# Reading an antibody interface on a Roadblock/LAMTOR2 domain

The surface covered by this antibody Fv ran from the target's acidic N-terminal helix, across exposed strand residues, to a loop and the start of the following helix. It offered a good many carboxylates, with aliphatic and aromatic side chains between them. The target was a Roadblock/LAMTOR2 domain-containing protein from the Terrabacteria group. Every structure and binding verdict here came from computation, not experiment.

Target sequence: MELDEILSNLIENVDGAIGAAVGGLDGLLVEQFPADARVPLSSLVAENANLIRNTVNAYKTVLNLGAVGEMIVQSDKVMSYLRPITGDFFLTLVLEPKGNLGKARLMSNEAVRQLKGTLS

Starting antibody: VH: QVQLQESGPGLVKPSETLSLTCTVSGGSVGKRGYLWGWIRQPPGKGLEWIGSIDSSGSTDYNPSLKSRVTISVDTSKNQFSLKMNSMTAADTAVYYCARINVTIIELGGIFPVLRFSYWGQGTLVTVSS VL: QSALTQPPSVSGAPGQRVAISCTGSSAFDALAFTVHWYQQLPRTAPKLLIYGNRFRRSGVPDRFSGSQSGTSASLVITGLQPEDEADYFCQSYVNSLRAIVFGTGTKVTVL

Folding the sequences together gives this model.
């Protein structure tokens, strides 16, 4: 299953989903869905890469508190749900501010499993 | 799994109009987020993009072919089509339909990134008297 | 004149490394230059191998890799196999023309 198909299925199964993207920790966009999302997914990936790198390093290396499983950024306009996929890649799922986090988490577990199989 | 299949006549007379249809299965031409495109390859030569269409019917065409090309979509039949007027021997080629994936890079401007993710088998169209 | 130029042919023995260049004309913006690579086996449709300069499509062996610098891109095949004998095309997008452009194509021969 291709990256765009995984992301498409993810957002179709999460009420309030605006869009999703796979980013590299170097800040570069790997894939997004949809192309015309109302939020700037490529810019969001660039910003989120910095957040994930710093937080993963802080927890795992500096503080010795283990691997980071997810991160959530709630603003008044969106909720961003972030998941590490591998050491090099992460998932960003963007929801309406009152989006269903429980469903987002559940569907993202399957999406990350599929993304790991596709990303080398 | 998305599959695409070209159909149409394999022989076209000079000056006549080529009409090809691509039937999509395992996916929907009505789904937002993808484009659907036509590409051709003269025998022994390279690939040339002809044009593309989105689910709403909005089109883009290769500037060198734009004056004689029309692409349309029929969501009820899950098909999209190519018409090319005024065919000549130079238009003899294998014609492919394909799904186009789109991403937008927005750092310092808007930069579309387009690739062909699935291709039909291709159909040879010969222009001959 | 093609906007994306490739060498007409490259060759190598089984197990060796070959590289295929793809060079963009001045129509391309180096800051956003993104190249995809397709393999076309004889009498078949092209198949997407590498997208976004460097990401392998699902099922593509890791002996295929891609890179990009400025308005140049490269496809590298290591551990060359007889089944890699095919035509290879790069592809990009010219934003100012709103046009998808393919490279001139490279025939890979396995000796």
């Amino acid at each position: 299953m291709e990256l765009d198909e995984i992301l498409s299925n993810l957002i179709e199964n999460v009420d309030g989903a605006i869009g999703a993207a796979v980013g590299g920790l170097d800040g570069l966009l790997v894939e997004q869905f949809p192309a015309d999302a109302r939020v700037p997914l490529s810019s969001l990936v660039a910003e989120n890469a910095n957040l994930i790198r710093n937080t993963v390093n802080a927890y795992k290396t500096v503080l010795n508190l283990g691997a980071v499983g997810e991160m959530i950024v709630q603003s008044d306009k969106v909720m961003s749900y972030l998941r590490p996929i591998t050491g090099d890649f992460f998932l960003t799922l963007v929801l309406e501010p009152k989006g269903n986090l429980g469903k987002a988490r559940l569907m993202s577990n399957e999406a990350v499993r599929q993304l790991k199989g596709t990303l080398s | 799994q998305v599959q695409l299949q070209e159909s149409g006549p394999g022989l076209v007379k000079p000056s006549e109009t080529l009409s090809l249809t691509c039937t999509v299965s395992g996916g929907s031409v009505g789904k937002r987020g993808y484009l659907w495109g036509w590409i051709r390859q003269p025998p022994g030569k390279g690939l040339e993009w002809i044009g593309s269409i989105d689910s709403s019917g909005s089109t883009d065409y290769n500037p060198s072919l734009k004056s004689r090309v029309t692409i349309s979509v029929d969501t009820s039949k899950n098909q999209f089509s190519l018409k090319m007027n005024s065919m000549t021997a130079a238009d003899t080629a294998v014609y492919y339909c394909a799904r186009i994936n789109v991403t937008i890079i927005e750092l310092g401007g808007i930069f579309p990134v387009l690739r062909f993710s699935y291709w039909g088998q291709g159909t040879l169209v010969t222009v001959s008297s | 004149q093609s906007a994306l130029t490739q060498p007409p042919s490259v060759s190598g023995a089984p197990g060796q490394r070959v590289a295929i260049s793809c060079t963009g004309s001045s129509a391309f913006d180096a800051l956003a230059f993104t190249v995809h690579w397709y393999q076309q086996l004889p009498r078949t449709a092209p198949k997407l191998l590498i997208y976004g300069n460097r990401f392998r499509r699902s099922g593509v062996p890791d002996r295929f890799s891609g890179s990009q610098s400025g308005t140049s891109a490269s496809l590298v095949i290591t551990g060359l196999q007889p089944e890699d004998e095919a035509d290879y095309f790069c592809q990009s997008y010219v934003n100012s023309l709103r046009a998808i452009v393919f490279g001139t194509g490279t025939k890979v021969t396995v000796l």

Antibody residues are marked HC for the heavy chain or LC for the light chain, and are numbered sequentially along each. In the starting model, CDR-H3 reached from target Asp4 and Glu5, past Glu31 and Gln32, to Ser42. CDR-H1 met both the first helix and the loop around target Asp36, while CDR-L2 lay against target Glu2, Asp26, Val30 and Phe89.

## 1. HC K31I and LC F55I

The first design paired two substitutions. HC Lys31, in CDR-H1, had hydrogen-bonded to target Ser8 and formed a salt bridge with Glu12, while LC Phe55, in CDR-L2, had rested against target Val30 and Phe89. The prediction was that this variant should bind less tightly than the starting antibody, which remained the current lead.

HC Ile31 lost the polar contacts and only grazed target Phe33, and HC Ile104 came away from target Ala35. LC Ile55 kept the same partners as the phenylalanine. The missing lysine seemed the likelier cause, although the paired change could not establish that.

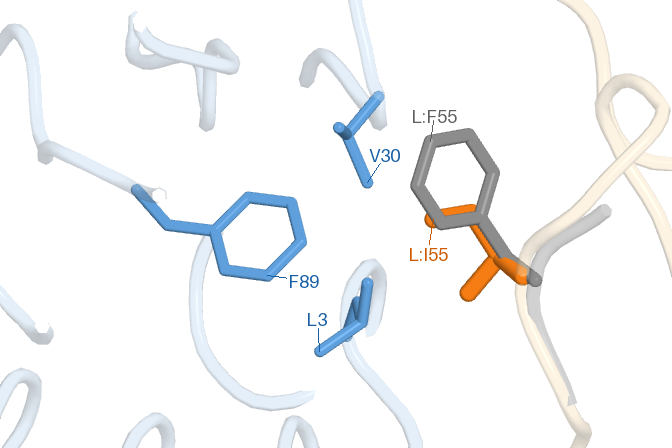
LC F55I beside target Leu3, Val30 and Phe89, with the old side chain in gray, the new one in orange and the target's residues in blue. Throughout, dashed lines are the polar contacts of just the one model drawn; the text follows the consensus of the predictions, so the two can differ.

## 2. HC L107F

This substitution enlarged HC Leu107, a CDR-H3 residue with no consistent target contact. After L107F, the predicted affinity was about the same, and the leucine stayed.

The new ring reached target Ala46, on the helix bearing Ser42. Touching so small a side chain at the edge of the site probably buried too little surface to matter.

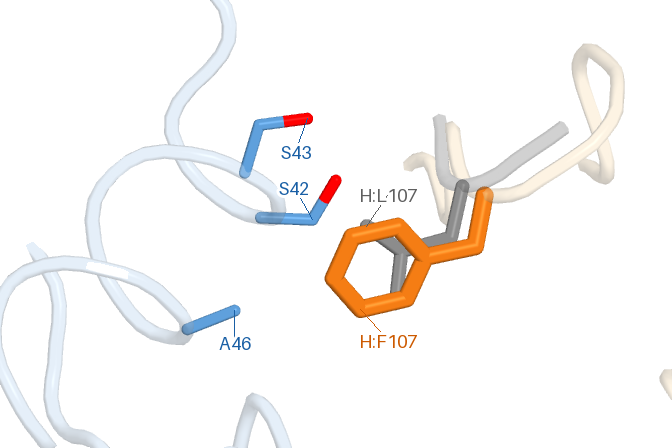
HC L107F near target Ser42, Ser43 and Ala46.

## 3. HC I105L and HC E106Y

Two CDR-H3 neighbours changed together. HC Ile105 had merely brushed target Ser42, whereas HC Glu106 had lain against target Pro40 and made a backbone hydrogen bond to Ser42. In the model, this variant engaged the target more strongly than the starting antibody did, and it became the current lead.

HC Leu105 now packed against target Leu29, and HC Tyr106 kept the glutamate's contacts. Either could have helped: leucine added a hydrophobic contact, while tyrosine offered proline an aromatic face and removed a negative charge near an acidic target. This design alone could not apportion the gain.

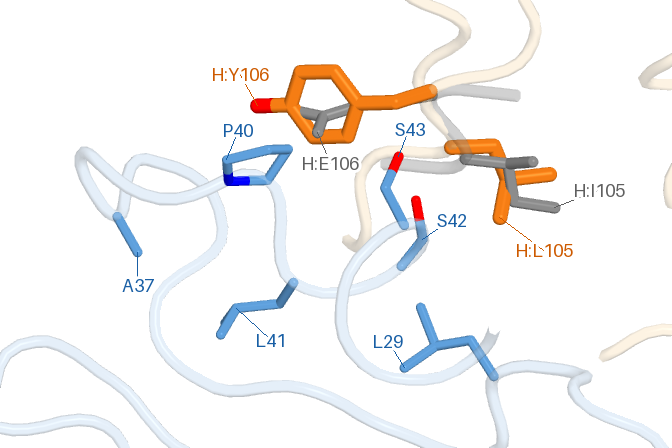
HC I105L and E106Y with target Leu29, Ala37, Pro40, Leu41, Ser42 and Ser43.

## 4. HC T103N

In the new lead, HC Thr103 of CDR-H3 sat against target Leu29 and Gln32. What T103N did to predicted binding was improve it, so asparagine was carried forward with the previous pair.

HC Asn103 preserved that packing and added hydrogen bonds to target Glu31 and the backbone of Gln32. An amide reaches farther than threonine's hydroxyl and has separate donor and acceptor atoms, which likely suited the polar groups along this strand. The gain came even though HC Ile104 lost its contact with target Ala35.

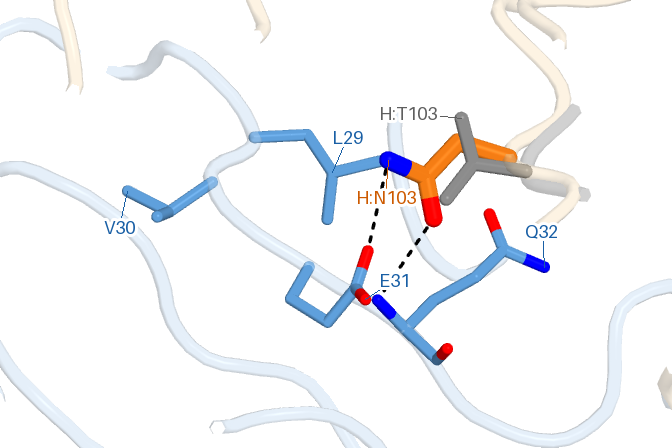
HC T103N alongside target Leu29, Val30, Glu31 and Gln32.

## 5. HC N101T

Earlier in the same loop, HC Asn101 had hydrogen-bonded to target Asp4 on the first helix. When N101T was weighed against the current lead, its computed binding was judged better, and it took over as lead.

HC Thr101 packed against target Asp4 without the hydrogen bond. Elsewhere, HC Ile104 regained target Ala35, HC Tyr118 settled against target Glu5, and LC Ser58 gained a hydrogen bond to target Glu2. HC Lys31 left target Phe33, and LC Arg54 lost its salt bridge to target Asp26. The compact, branched threonine may have let the whole Fv seat more favourably.

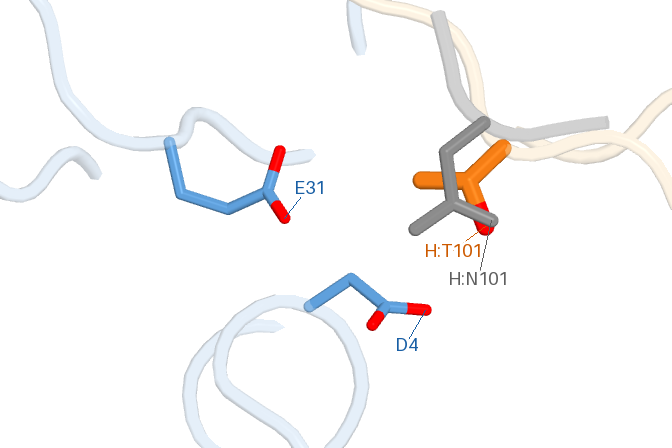
HC N101T with target Asp4 and Glu31.

## 6. LC Y51N

LC Tyr51, a framework residue beside CDR-L2, had leaned on target Leu3. Relative to the current lead, Y51N made the antibody a poorer predicted binder, and tyrosine was retained.

LC Asn51 lost target Leu3 and only skimmed Val30. LC Ser58 also lost its hydrogen bonding to target Glu2, although the bridge from LC Arg54 to target Asp26 returned. A short polar amide was presumably unable to cover the hydrophobic surface that the ring had reached.

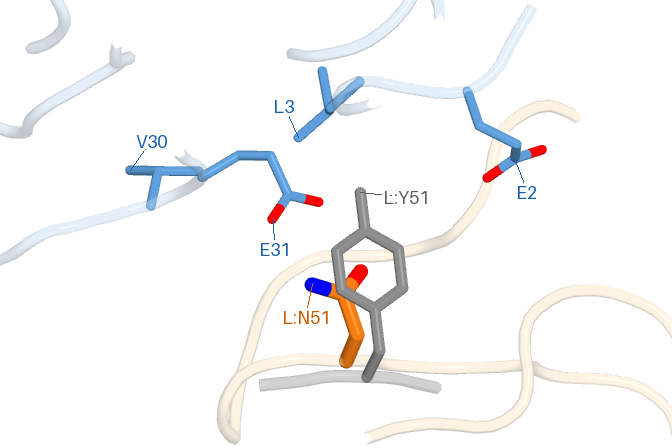
LC Y51N near target Glu2, Leu3, Val30 and Glu31.

## 7. HC Y34R

HC Tyr34, in CDR-H1, had hydrogen-bonded to target Asp4 while packing against both Asp4 and Phe33. By the calculation, the Y34R variant should bind less tightly than the current lead, so it was set aside.

The arginine formed a salt bridge with target Asp4 but gave up the ring's packing. Contacts around target Glu2 also shifted, with HC Tyr118 gaining packing there and LC Arg57 losing it. Complementary charge was apparently a poor trade for a side chain that served an acidic and an aromatic neighbour at once.

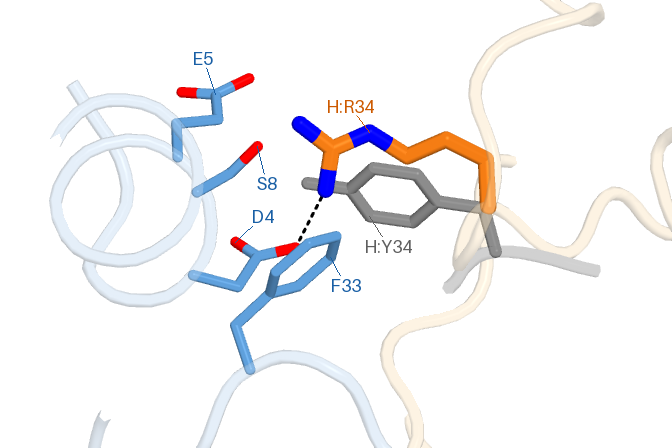
HC Y34R among target Asp4, Glu5, Ser8 and Phe33.

## 8. HC R99L

At the base of CDR-H3, HC Arg99 had formed salt bridges with target Asp4 and Glu5. After R99L, the modelled affinity was essentially unchanged, and the current lead kept its arginine.

HC Leu99 found no lasting partner on the target, and HC Asn103 lost some packing against target Glu31. The contacts did not explain why this cost so little. Possibly the salt bridges had only just repaid the price of stripping water from their charges.

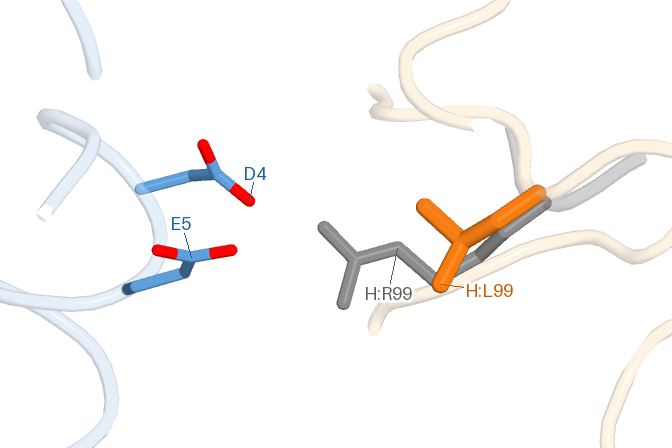
HC R99L opposite target Asp4 and Glu5.

## 9. HC G33R

This substitution put a long side chain at HC Gly33 in CDR-H1, which had made only glancing contact with target Phe33 and Pro34. As modelled, the G33R variant engaged the target far less strongly than the current lead did, and it was dropped.

HC Arg33 packed against target Phe33, but HC Lys31 lost target Ser8 and Glu12, and HC Ile104 lost target Ala35. New contacts appeared around target Glu2. The pattern suggested that the arginine could fit only by pushing the antibody out of position.

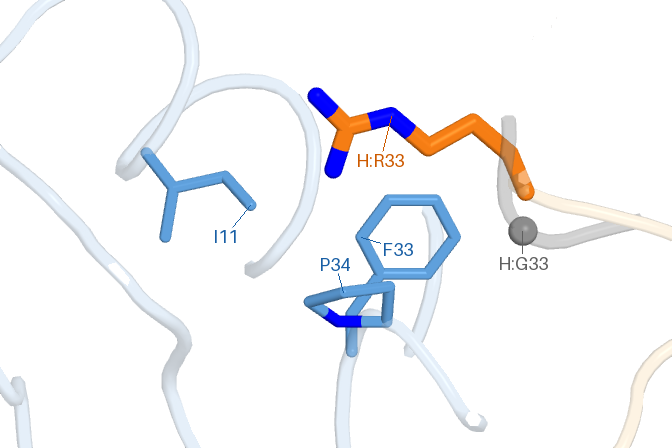
HC G33R with target Ile11, Phe33 and Pro34.

## 10. HC R32N

The adjacent HC Arg32 had formed a salt bridge with Asp36 in the target's loop. The predicted effect of R32N was to reduce binding, leaving the current lead in place.

HC Asn32 scarcely reached target Phe33 and Asp36, while the rest of the interface held. That pointed to the lost salt bridge, for which asparagine had neither the length nor the charge.

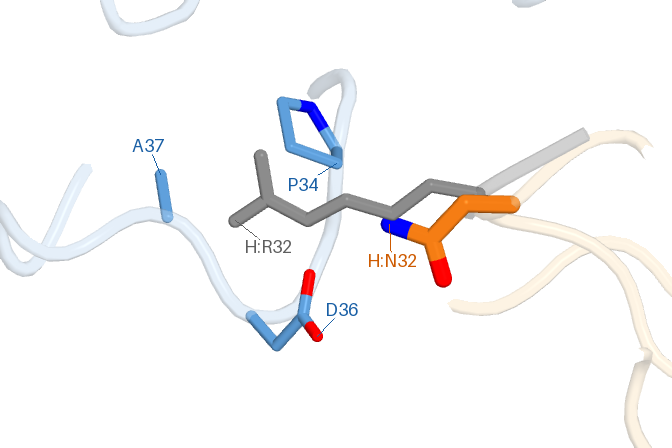
HC R32N beside target Pro34, Asp36 and Ala37.

## 11. HC I104G

HC Ile104, in CDR-H3, had made backbone hydrogen bonds to target Gln32 and Ser42 and packed against Ala35. Set against the current lead, I104G was judged far worse in computed binding and was not kept.

HC Gly104 retained only faint contact with target Leu29, Gln32 and Ala35. HC Asn103 lost its packing on target Leu29 and Gln32, and HC Leu105 also left Leu29. Glycine can make the same backbone bonds in principle, so their loss suggested that the branched side chain had held this stretch in shape.

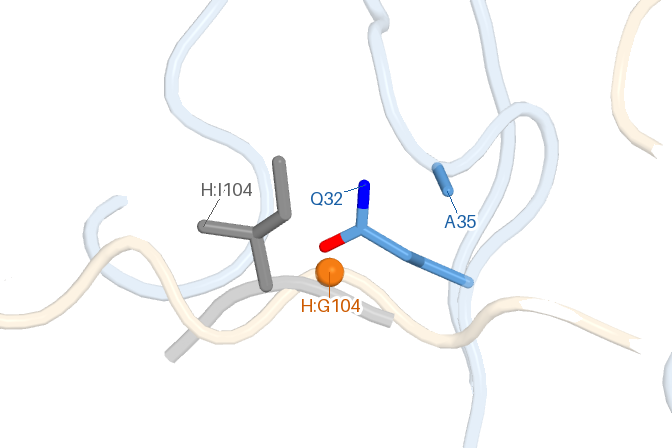
HC I104G with target Gln32 and Ala35.

## 12. HC T101S

This substitution removed the methyl group from HC Thr101, the residue packed against target Asp4. Relative to the current lead, T101S was expected to make a poorer binder, and threonine stayed.

HC Ser101 hydrogen-bonded to target Asp4, but that aspartate lost its hydrogen bond from HC Tyr34 and its salt bridge with HC Arg115. LC Arg54 again paired with target Asp26. Since asparagine and serine both bonded to Asp4 and both trailed threonine, shape probably mattered more here than a direct hydrogen bond.

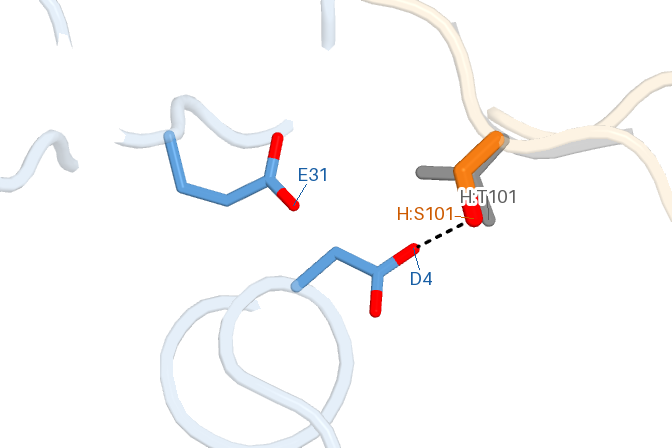
HC T101S next to target Asp4 and Glu31.

## 13. HC Y106E

This design restored the starting glutamate at HC Tyr106, which had rested on target Pro40 and made a backbone hydrogen bond to Ser42. The model indicated that Y106E should bind far less tightly than the current lead, which kept its tyrosine.

HC Glu106 held no stable contact, and the backbone bonds from HC Ile104 to target Ser42 and from LC Ser58 to target Glu2 disappeared. Glutamate had reached Pro40 in the starting antibody, so its fit depended on context. Here the single substitution isolated tyrosine's value, plausibly a mix of ring packing and avoided charge repulsion.

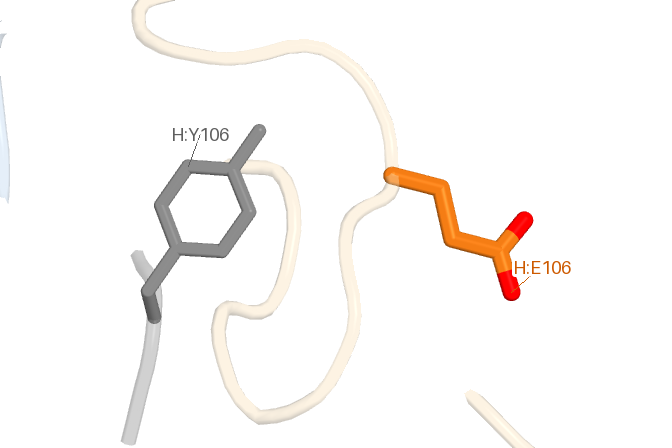
HC Y106E with the previous antibody laid onto the new pose and no target residue near enough to draw.

## 14. HC R32T

Threonine was next to replace HC Arg32, the salt-bridge partner of target Asp36. After R32T, the predicted affinity was lower, and arginine remained.

HC Thr32 only brushed target Phe33, and LC Ser58 lost its backbone bond to target Glu2. A second short, neutral residue had now fallen behind, supporting the inference that this position needed reach and positive charge.

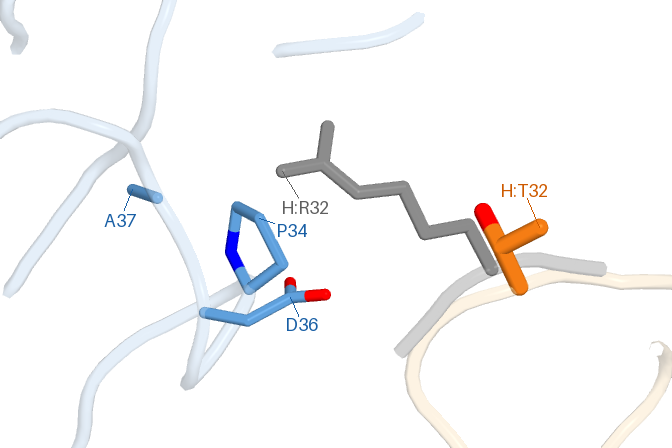
HC R32T near target Pro34, Asp36 and Ala37.

## 15. HC R32M and HC N103F

Both substitutions exchanged polar groups for hydrophobic ones. HC Arg32 had paired with target Asp36, while HC Asn103 had packed along target Leu29, Glu31 and Gln32, hydrogen-bonding to Glu31 and the Gln32 backbone. The variant was predicted to engage the target far less strongly than the current lead did, and was discarded.

The antibody could not be placed reliably, so there were no new contacts to interpret. Losing a salt bridge while putting a bulky ring in place of a hydrogen-bonded amide was a plausible cause, but the shares could not be separated.

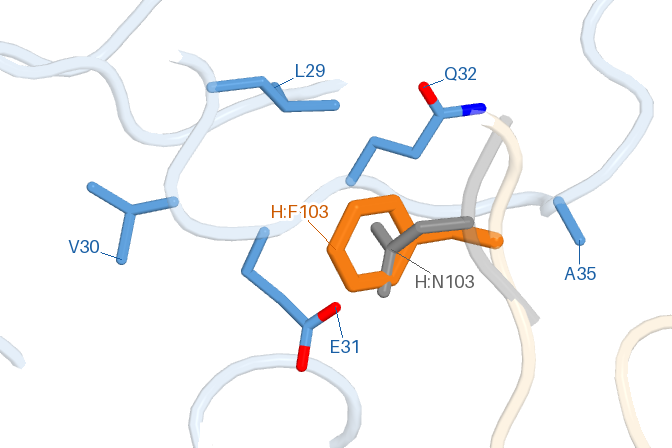
HC N103F with target Leu29, Val30, Glu31, Gln32 and Ala35.

## The resulting antibody

The best antibody was design 5, carrying HC N101T, T103N, I105L and E106Y, all in CDR-H3. Its predicted binding was far better than that of the start, and its interface was modelled with confidence.

Final antibody: VH: QVQLQESGPGLVKPSETLSLTCTVSGGSVGKRGYLWGWIRQPPGKGLEWIGSIDSSGSTDYNPSLKSRVTISVDTSKNQFSLKMNSMTAADTAVYYCARITVNILYLGGIFPVLRFSYWGQGTLVTVSS VL: QSALTQPPSVSGAPGQRVAISCTGSSAFDALAFTVHWYQQLPRTAPKLLIYGNRFRRSGVPDRFSGSQSGTSASLVITGLQPEDEADYFCQSYVNSLRAIVFGTGTKVTVL

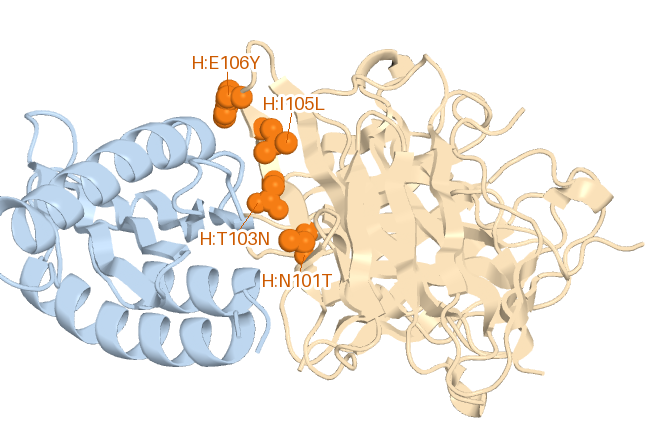
The whole final complex, with the target in pale blue, the antibody in pale orange and the side chains that differ from the start as orange spheres.

## What this target wanted from a binder

The predictions favoured a CDR-H3 fitted closely along the target from Leu29 to Ser42. That meant an amide at HC 103 for target Glu31 and Gln32, a branched hydrophobic residue at HC 104, and an aromatic ring at HC 106 against target Pro40. HC Leu105 covered target Leu29 but was never tested alone. At HC 101, threonine packed against target Asp4 was preferred to either hydrogen-bonding alternative.

Around that core, the models favoured arginine at HC 32 for target Asp36, tyrosine at HC 34 for target Asp4 and Phe33, and tyrosine at LC 51 for target Leu3. Keeping HC Lys31 and LC Phe55 was supported only as a pair, while HC 99 and HC 107 each tolerated the one substitution tried.

The predictions argued most strongly against bulk at HC Gly33, glycine at HC 104, glutamate at HC 106, and hydrophobic replacements at HC 32 and 103 together. Acidic as this surface was, neither added arginine improved predicted binding: positive charge seemed useful only where it reached a carboxylate without disturbing the packing around it.